# Side-chain changes in a nanobody against ribonuclease VapC

The target is ribonuclease VapC from an unclassified Candidatus Bathyarchaeota archaeon.

Target sequence: MNQQTMILDSNVLIKLIVNEPNSEKARRRIREVIEENFSLYTIDIALAESLNALWKHVKLHRDLQKREAESAAKDLKELYDSLNVITTRELLDEAVETALTWDITVYDSLYVAAAKKLRATLYTADQKLYNVSKKIVSSELLT

Starting nanobody, numbered sequentially along the chain: QVQLQESGGGLVQPGGSLRLSCAASGTNSNINNMGWYRQAPGKERELVASIIVFLDPFYAESVEGRFTISRDNVKNTLYLQMNSLKPEDTAMYYCRDYQHGSWGQGTQVTVSS

Modelled complex:
């Protein structure tokens, strides 16, 4: 493995943009891995998942105003554009096989498939995803 | 396919200032996560400063307080303002685009009496 690569899931992306528990830890970790010359990736669906998380902050958690969520969405676009993105189309075969073999959703399997394809570490804030992914790929849980 | 071109280097006396520029061009050449590195003769290339989306800028301890990294997204250009220059700052300075893994060809900074 000549180049270290990290895959960021949508929960990590949202923590970088809005202040949630462990947001400062996530920001510190991203600085460290960039300084260690990692390549940073996410998958194309992470943008939509992160936008839905902003919607939840407004409509369900009620800890963001509409104006704040709109500003965060612009920030999220800038963050997403700063990452390398691998598409669902590029991951299709691996994602289907992973989902069916490990009995996880296609959404979760896309992150695992990206990590397999790139020989990368999956960085996630989702305990459920981590518990499965650590059996398949190098995985790191934001705690 | 990002091309990076540094400029602004030169010969300067101790205590002087220089502003380095790194112009980015090519497909998907937006500068988001960028760094300045330097390499003195016989030494390994070292990180001087970096700017990463939504993080505070980073500075190596040896340049903190003297150097300022900034970017202009309209001009697609990264800058390094170097003040209070010391002979130890003599090096070839390179910009790097972390997202694309690209390096510039470098610009020489020489600080000498």
């Amino acid at each position: 493995m000549n180049q270290q690569t990290m895959i960021l899931d949508s929960n990590v992306l949202i923590k970088l943009i809005v202040n949630e528990p462990n947001s400062e830890k996530a920001r510190r970790r991203i600085r460290e891995v960039i300084e260690e010359n990692f390549s940073l990736y996410t998958i194309d669906i992470a943008l939509a998942e992160s936008l839905n998380a902003l919607w939840k902050h407004v409509k369900l958690h009620r800890d963001l105003q509409k104006r704040e969520a709109e500003s965060a969405a612009k920030d999220l676009k800038e963050l997403y554009d700063s990452l390398n993105v691998i598409t669902t189309r590029e991951l299709l075969d691996e994602a289907v096989e992973t989902a069916l073999t490990w009995d996880i959703t296609v959404y979760d399997s896309l992150y695992v498939a990206a990590a397999k394809k790139l020989r990368a570490t999956l960085y996630t804030a989702d305990q459920k995803l981590y518990n499965v992914s650590k059996k398949i790929v190098s995985s790191e849980l934001l705690t | 396919q990002v091309q990076l071109q540094e400029s602004g280097g030169g010969l300067v006396q101790p205590g002087g200032s220089l502003r380095l520029s790194c112009a980015a061009s090519g497909t998907n050449s937006n500068i988001n996560n960028m760094g300045w590195y330097r390499q003195a003769p016989g030494k390994e290339r070292e990180l001087v400063a970096s700017i990463i989306v939504f993080l505070d800028p980073f500075y190596a301890e040896s340049v903190e307080g003297r150097f300022t990294i900034s970017r202009d997204n309209v001009k697609n250009t990264l800058y390094l303002q170097m003040n209070s220059l010391k002979p130890e700052d003599t090096a070839m300075y390179y910009c790097r685009d972390y997202q694309h893994g690209s390096w510039g060809q470098g610009t020489q900074v020489t600080v000498s009496s």

All structures and binding effects here are computed estimates that only experiments could confirm.

## Y98M+Q99L

Problem: Should Y98M+Q99L, in the binder's CDR3 loop, be avoided?

Solution: Yes, predicted binding drops. Tyr98 packs against the target's Ile34, while Gln99 hydrogen-bonds to the target backbone at Asp81 and Leu83. Leucine's side chain cannot make such bonds, which may matter, but the variant has no reliable modelled placement to inspect.

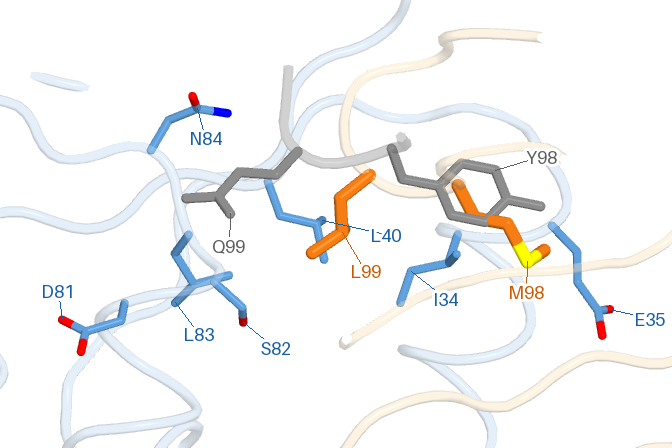
Y98M+Q99L near target Ile34 and Asp81 to Asn84, with old side chains gray, new ones orange and target residues blue. Here and below, any dashes link polar atoms that lie close in one sampled model; the description keeps to bonds found in a majority of the models.

## D56Y+R96Y

Problem: Real talk, is D56Y+R96Y bad news for binding?

Solution: Yes, modelled binding suffers. The backbone of Asp56 in CDR2 hydrogen-bonds to target Arg31, and Arg96 in CDR3 bonds to target Asn37. With both charges replaced by rings, the docking becomes uncertain, and neither change can be singled out.

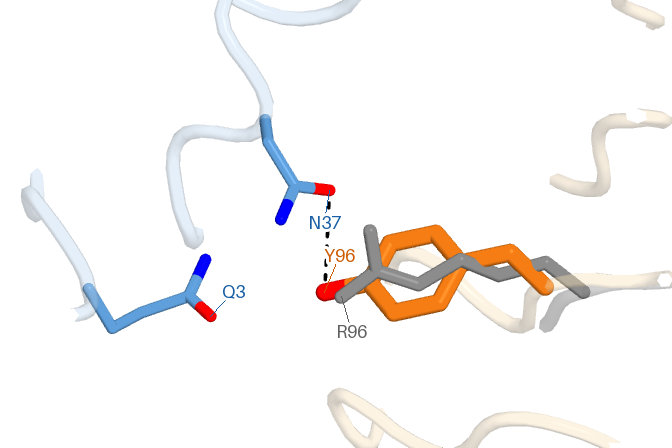
R96Y beside target Gln3 and Asn37.

## L55F+R96S

Problem: Does the L55F+R96S variant show enhanced affinity over the working design?

Solution: No, predicted affinity is greatly diminished. Leu55 in CDR2 lies against target Arg27 and Arg31. Phenylalanine is bulkier, and serine may be too short to reach target Asn37, but no dependable structure emerges to test either idea.

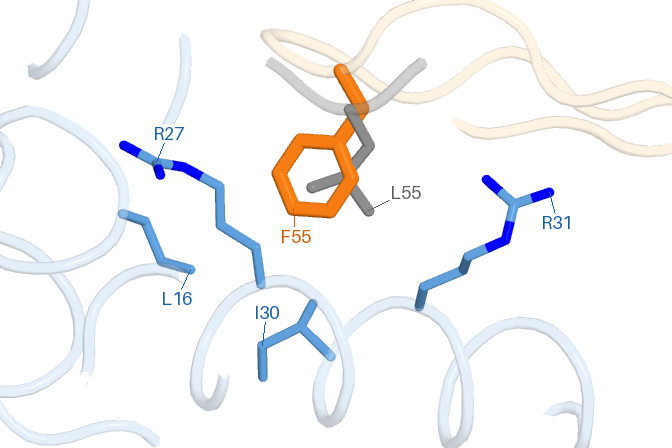
L55F among target Leu16, Arg27, Ile30 and Arg31.

## F54Y

Problem: Does the F54Y variant hold on to the target more tightly?

Solution: Seemingly not; its predicted grip loosens sharply. Phe54 in CDR2 nestles among target Ile17, Asp75, Glu78 and Leu79. One added hydroxyl leaves the binding position unresolved, suggesting that this partly hydrophobic site lacks room or a partner for it.

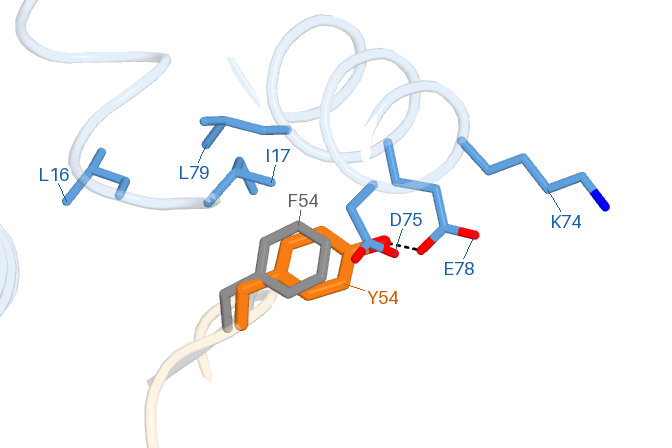
F54Y near target Ile17, Asp75, Glu78 and Leu79.

## N32Q+Q99G

Problem: Should we steer clear of N32Q+Q99G?

Solution: Yes, computed binding falls. Asn32 in CDR1 and Gln99 both rest against target Ser82. The first grows longer, while the second loses its side chain and any bonds it could make. Either could matter, as the variant cannot be placed with confidence.

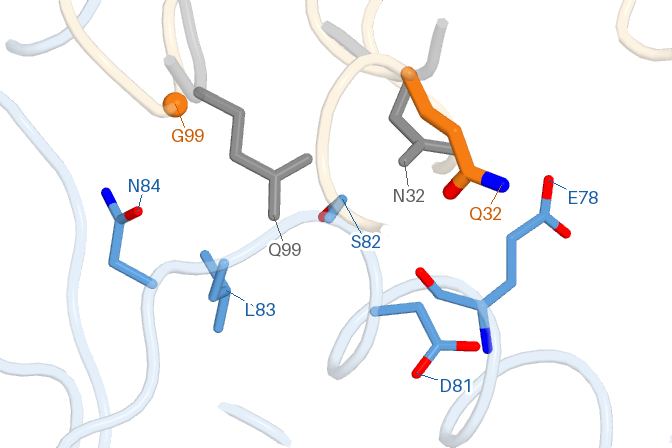
N32Q+Q99G by target Glu78 and Asp81 to Asn84.

## R96S+Q99F

Problem: Is R96S+Q99F bad news for binding?

Solution: Yes, predicted binding suffers badly. The changes remove the side chains that hydrogen-bond to target Asn37, Asp81 and Leu83. A short serine and a nonpolar ring are probably poor substitutes, though the modelled complex is too uncertain to say.

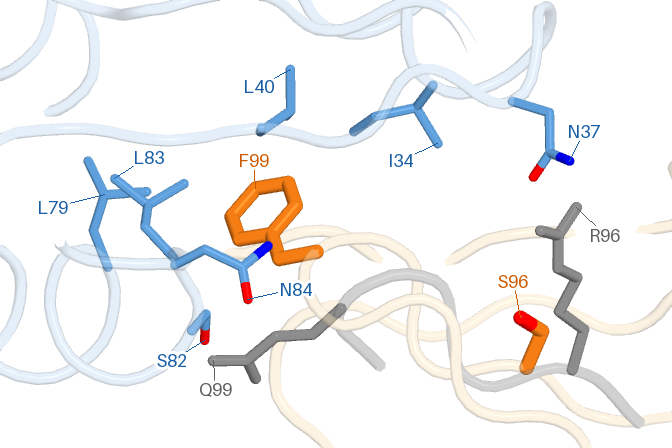
R96S+Q99F near target Asn37, Ser82, Leu83 and Asn84.

## Q99Y

Problem: Does Q99Y enhance affinity over the working design?

Solution: No, expected affinity is much diminished, and no trustworthy arrangement appears. This time Gln99 changes alone. Methionine aside at position 98, all the CDR3 variants that replace it tell a similar story: glutamine's slim, flexible amide probably suits the target backbone at Asp81 and Leu83 better than leucine, glycine or a ring does.

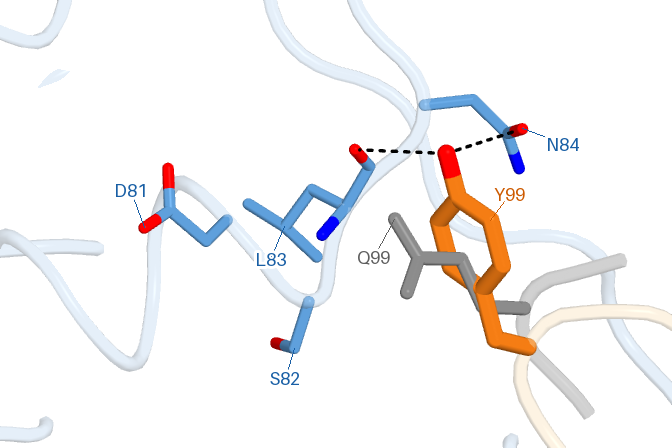
Q99Y beside target Asp81, Ser82, Leu83 and Asn84.

## P57L+F58Y

Problem: Does P57L+F58Y give a tighter hold on the target?

Solution: Seemingly not; the modelled grip loosens. In CDR2, Pro57 grazes target Arg31, and Phe58 covers target Arg31 and Glu35. Losing proline's rigidity or adding a hydroxyl might disturb this patch, but the variant's placement is too doubtful to tell.

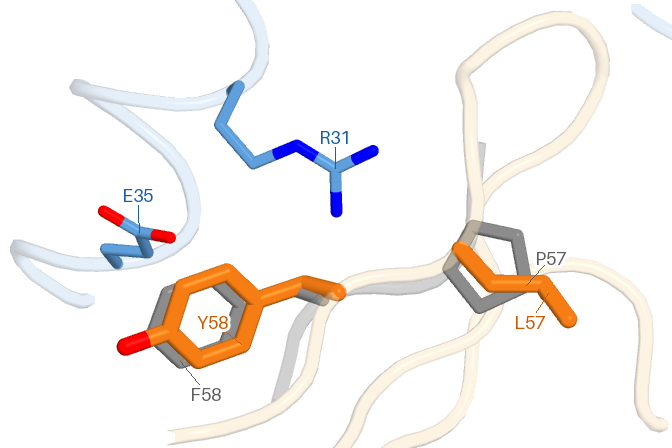
P57L+F58Y against target Arg31 and Glu35.

## F58S+Y98F+G101Q

Problem: Should F58S+Y98F+G101Q be avoided?

Solution: No, it boosts predicted binding and becomes the working design. Ser58 still touches target Arg31 but leaves Glu35, which gains a hydrogen bond from the binder's Ser50. Phe98 keeps the contact with target Ile34, so the hydroxyl seems dispensable. Gln101 in CDR3 newly brushes target Gln3 and Asn37 to Ser39, while the binder's Asn33 loses a bond to target Ser82. No single change can claim the gain.

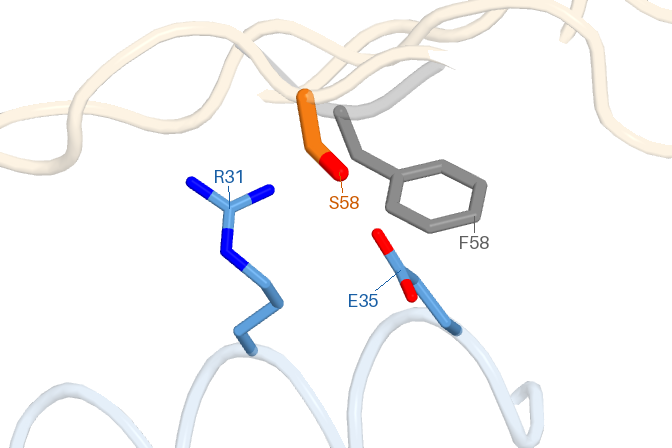
F58S beside target Arg31 and Glu35.

## N33L+L55M

Problem: Does N33L+L55M spell trouble for binding?

Solution: No, good news: computed binding rises, and both changes carry forward. In CDR1, Leu33 packs against target Ile34 and Ser82, which asparagine only skimmed. Met55 keeps target Arg27 and trades Arg31 for Ile30. The binder's Asn32 and Gln99 also gain hydrogen bonds to target Ser82. Better hydrophobic pairing with the two isoleucines plausibly helps.

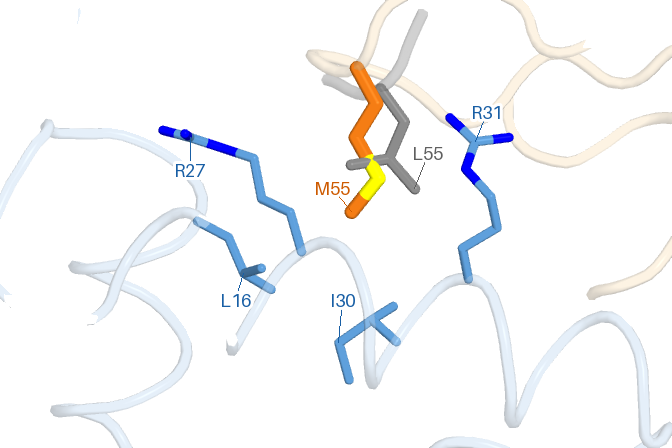
L55M among target Leu16, Arg27, Ile30 and Arg31.

## I52V+R96N

Problem: Does the I52V+R96N variant show higher affinity than the working design?

Solution: No, predicted affinity is diminished. Ile52 in CDR2 spans target Arg31 and Ile34, whereas valine reaches only Ile34. Asn96 loses arginine's bond to target Asn37, although Gln101 gains one. Gln99 shifts from target Asp81 and Ser82 toward Leu40. Both replacements may simply be too short.

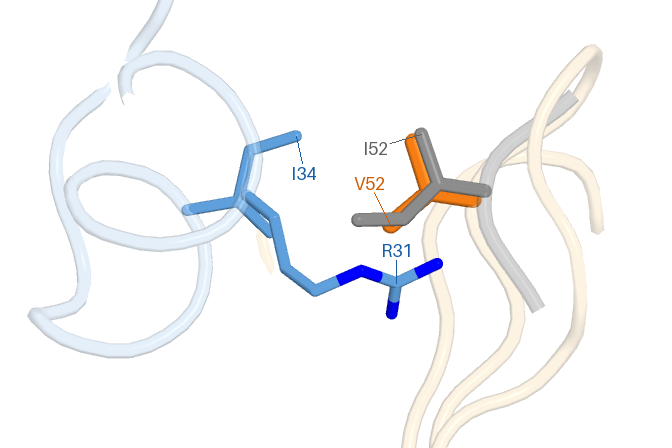
I52V near target Arg31 and Ile34.

## N32H

Problem: Does the N32H variant grip the target more tightly?

Solution: Seemingly not; its computed hold weakens. Asn32 touches target Glu78 and hydrogen-bonds to Ser82. Histidine touches both, plus Asp81, but makes no such bond. A small amide apparently serves this polar patch better than a ring with broader contact.

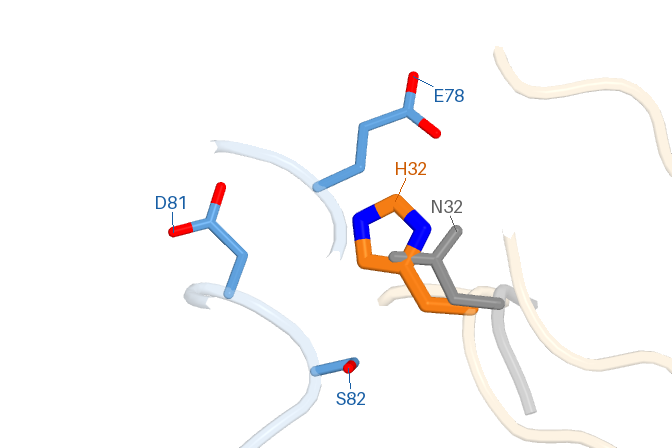
N32H by target Glu78, Asp81 and Ser82.

## L33P+S50G

Problem: Is L33P+S50G one to avoid?

Solution: Yes, predicted binding drops steeply. Leu33 covers target Ile34 and Ser82, and Ser50 in CDR2 now hydrogen-bonds to target Arg31. Proline constrains the backbone and glycine loosens it, so the loops may change shape, but there is no credible complex to check.

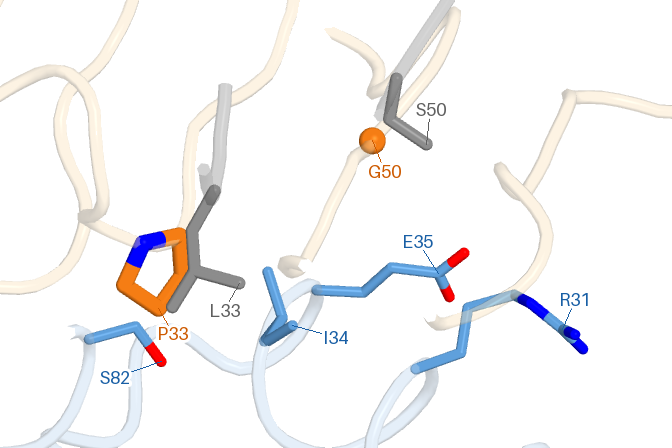
L33P+S50G near target Arg31, Ile34, Glu35 and Ser82.

## M55W+R96Y

Problem: Honestly, is M55W+R96Y bad news?

Solution: No, modelled binding rises, and the pair joins the working design. Trp55 keeps target Arg27 and Ile30, reaches Leu16 and hydrogen-bonds to its backbone, as an indole NH can and methionine's side chain cannot. Tyr96 preserves the bond to target Asn37 and adds packing there. These gains seem to outweigh Asn32 losing its bond to target Ser82 and Phe54 leaving target Leu79. R96Y also appeared in the weaker D56Y+R96Y variant, so its partners and background evidently matter.

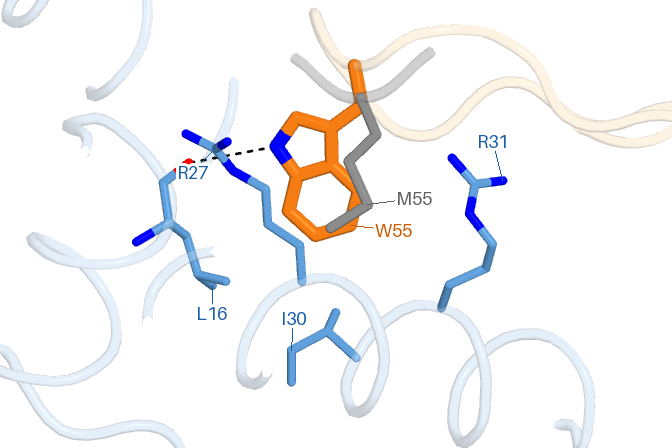
M55W among target Leu16, Arg27, Ile30 and Arg31.

## S50L

Problem: Does the S50L variant show enhanced affinity over the working design?

Solution: Yes, predicted affinity is enhanced, and the change is kept. Leucine gives up serine's bond to target Arg31 and packs on Glu35, presumably against its hydrocarbon stem. The binder's Asp56 also loses its bond to target Arg31, and Leu33 and Gln99 each lose an interaction with target Ser82. The contacts alone hardly explain the gain, though filling space may help.

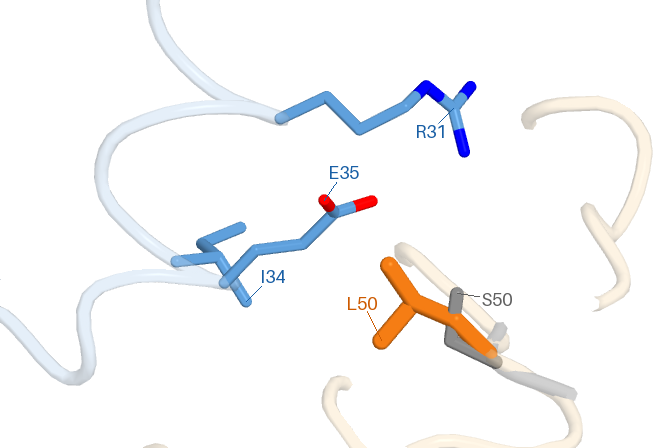
S50L beside target Arg31, Ile34 and Glu35.

## N32H+W55F+F98L

Problem: Does N32H+W55F+F98L hold on to the target more tightly?

Solution: Seemingly not; the predicted grip loosens greatly. His32 forfeits asparagine's bond to the backbone of target Glu78, Phe55 trades target Leu16 for Arg31, and Leu98 still meets target Ile34. Framework Leu47 also leaves target Glu35. N32H was unfavorable alone, and the smaller side chains at 55 and 98 may add to the cost.

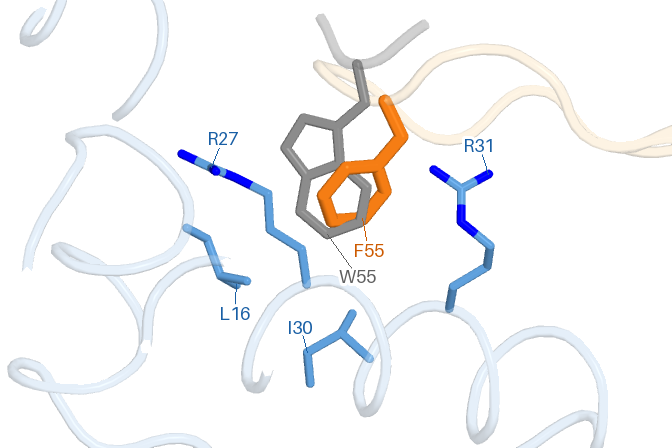
W55F among target Leu16, Arg27, Ile30 and Arg31.

## What this target wants

The best design carries N33L+S50L+L55W+F58S+R96Y+Y98F+G101Q. It is predicted to bind far better than the start, with a confidently modelled interface.

Final sequence: QVQLQESGGGLVQPGGSLRLSCAASGTNSNINLMGWYRQAPGKERELVALIIVFWDPSYAESVEGRFTISRDNVKNTLYLQMNSLKPEDTAMYYCYDFQHQSWGQGTQVTVSS

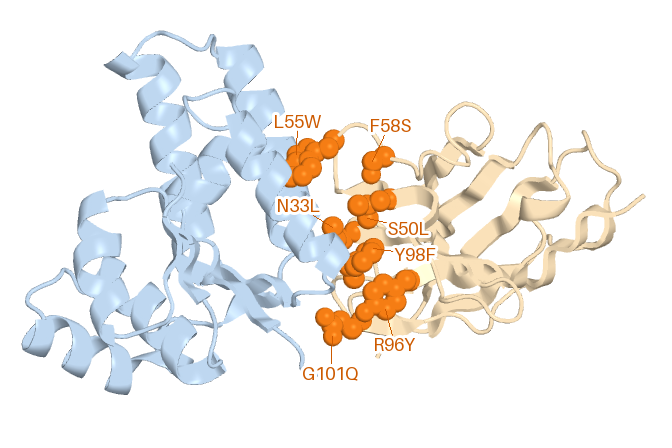
The whole final complex, with the target pale blue, the binder pale orange and side chains that differ from the start as orange spheres.

The predictions favor hydrophobic cover for the target's helical face. The binder's Leu33, Ile52 and Phe98 surround target Ile34, while Leu47 and Leu50 lie against target Glu35. Phe54 meets target Ile17 and Asp75, and the large Trp55 spans target Leu16, Arg27 and Ile30.

Around that core, they favor well-placed polar groups. The binder's Asn30, Asn32, Gln99 and Gln101 use amides to reach a surface rich in backbone partners, with bonds at target Asp81, Glu78, Leu83 and Asn37. Tyr96 both packs on and bonds to target Asn37, and framework Arg71 forms a salt bridge with target Glu78.

The clearest things to avoid, each tested alone, are tyrosine at binder position 54 or 99 and histidine at 32. Short side chains at 52 and 96, phenylalanine at 55, and proline at 33 with glycine at 50 are also disfavored, though only combined changes support those predictions.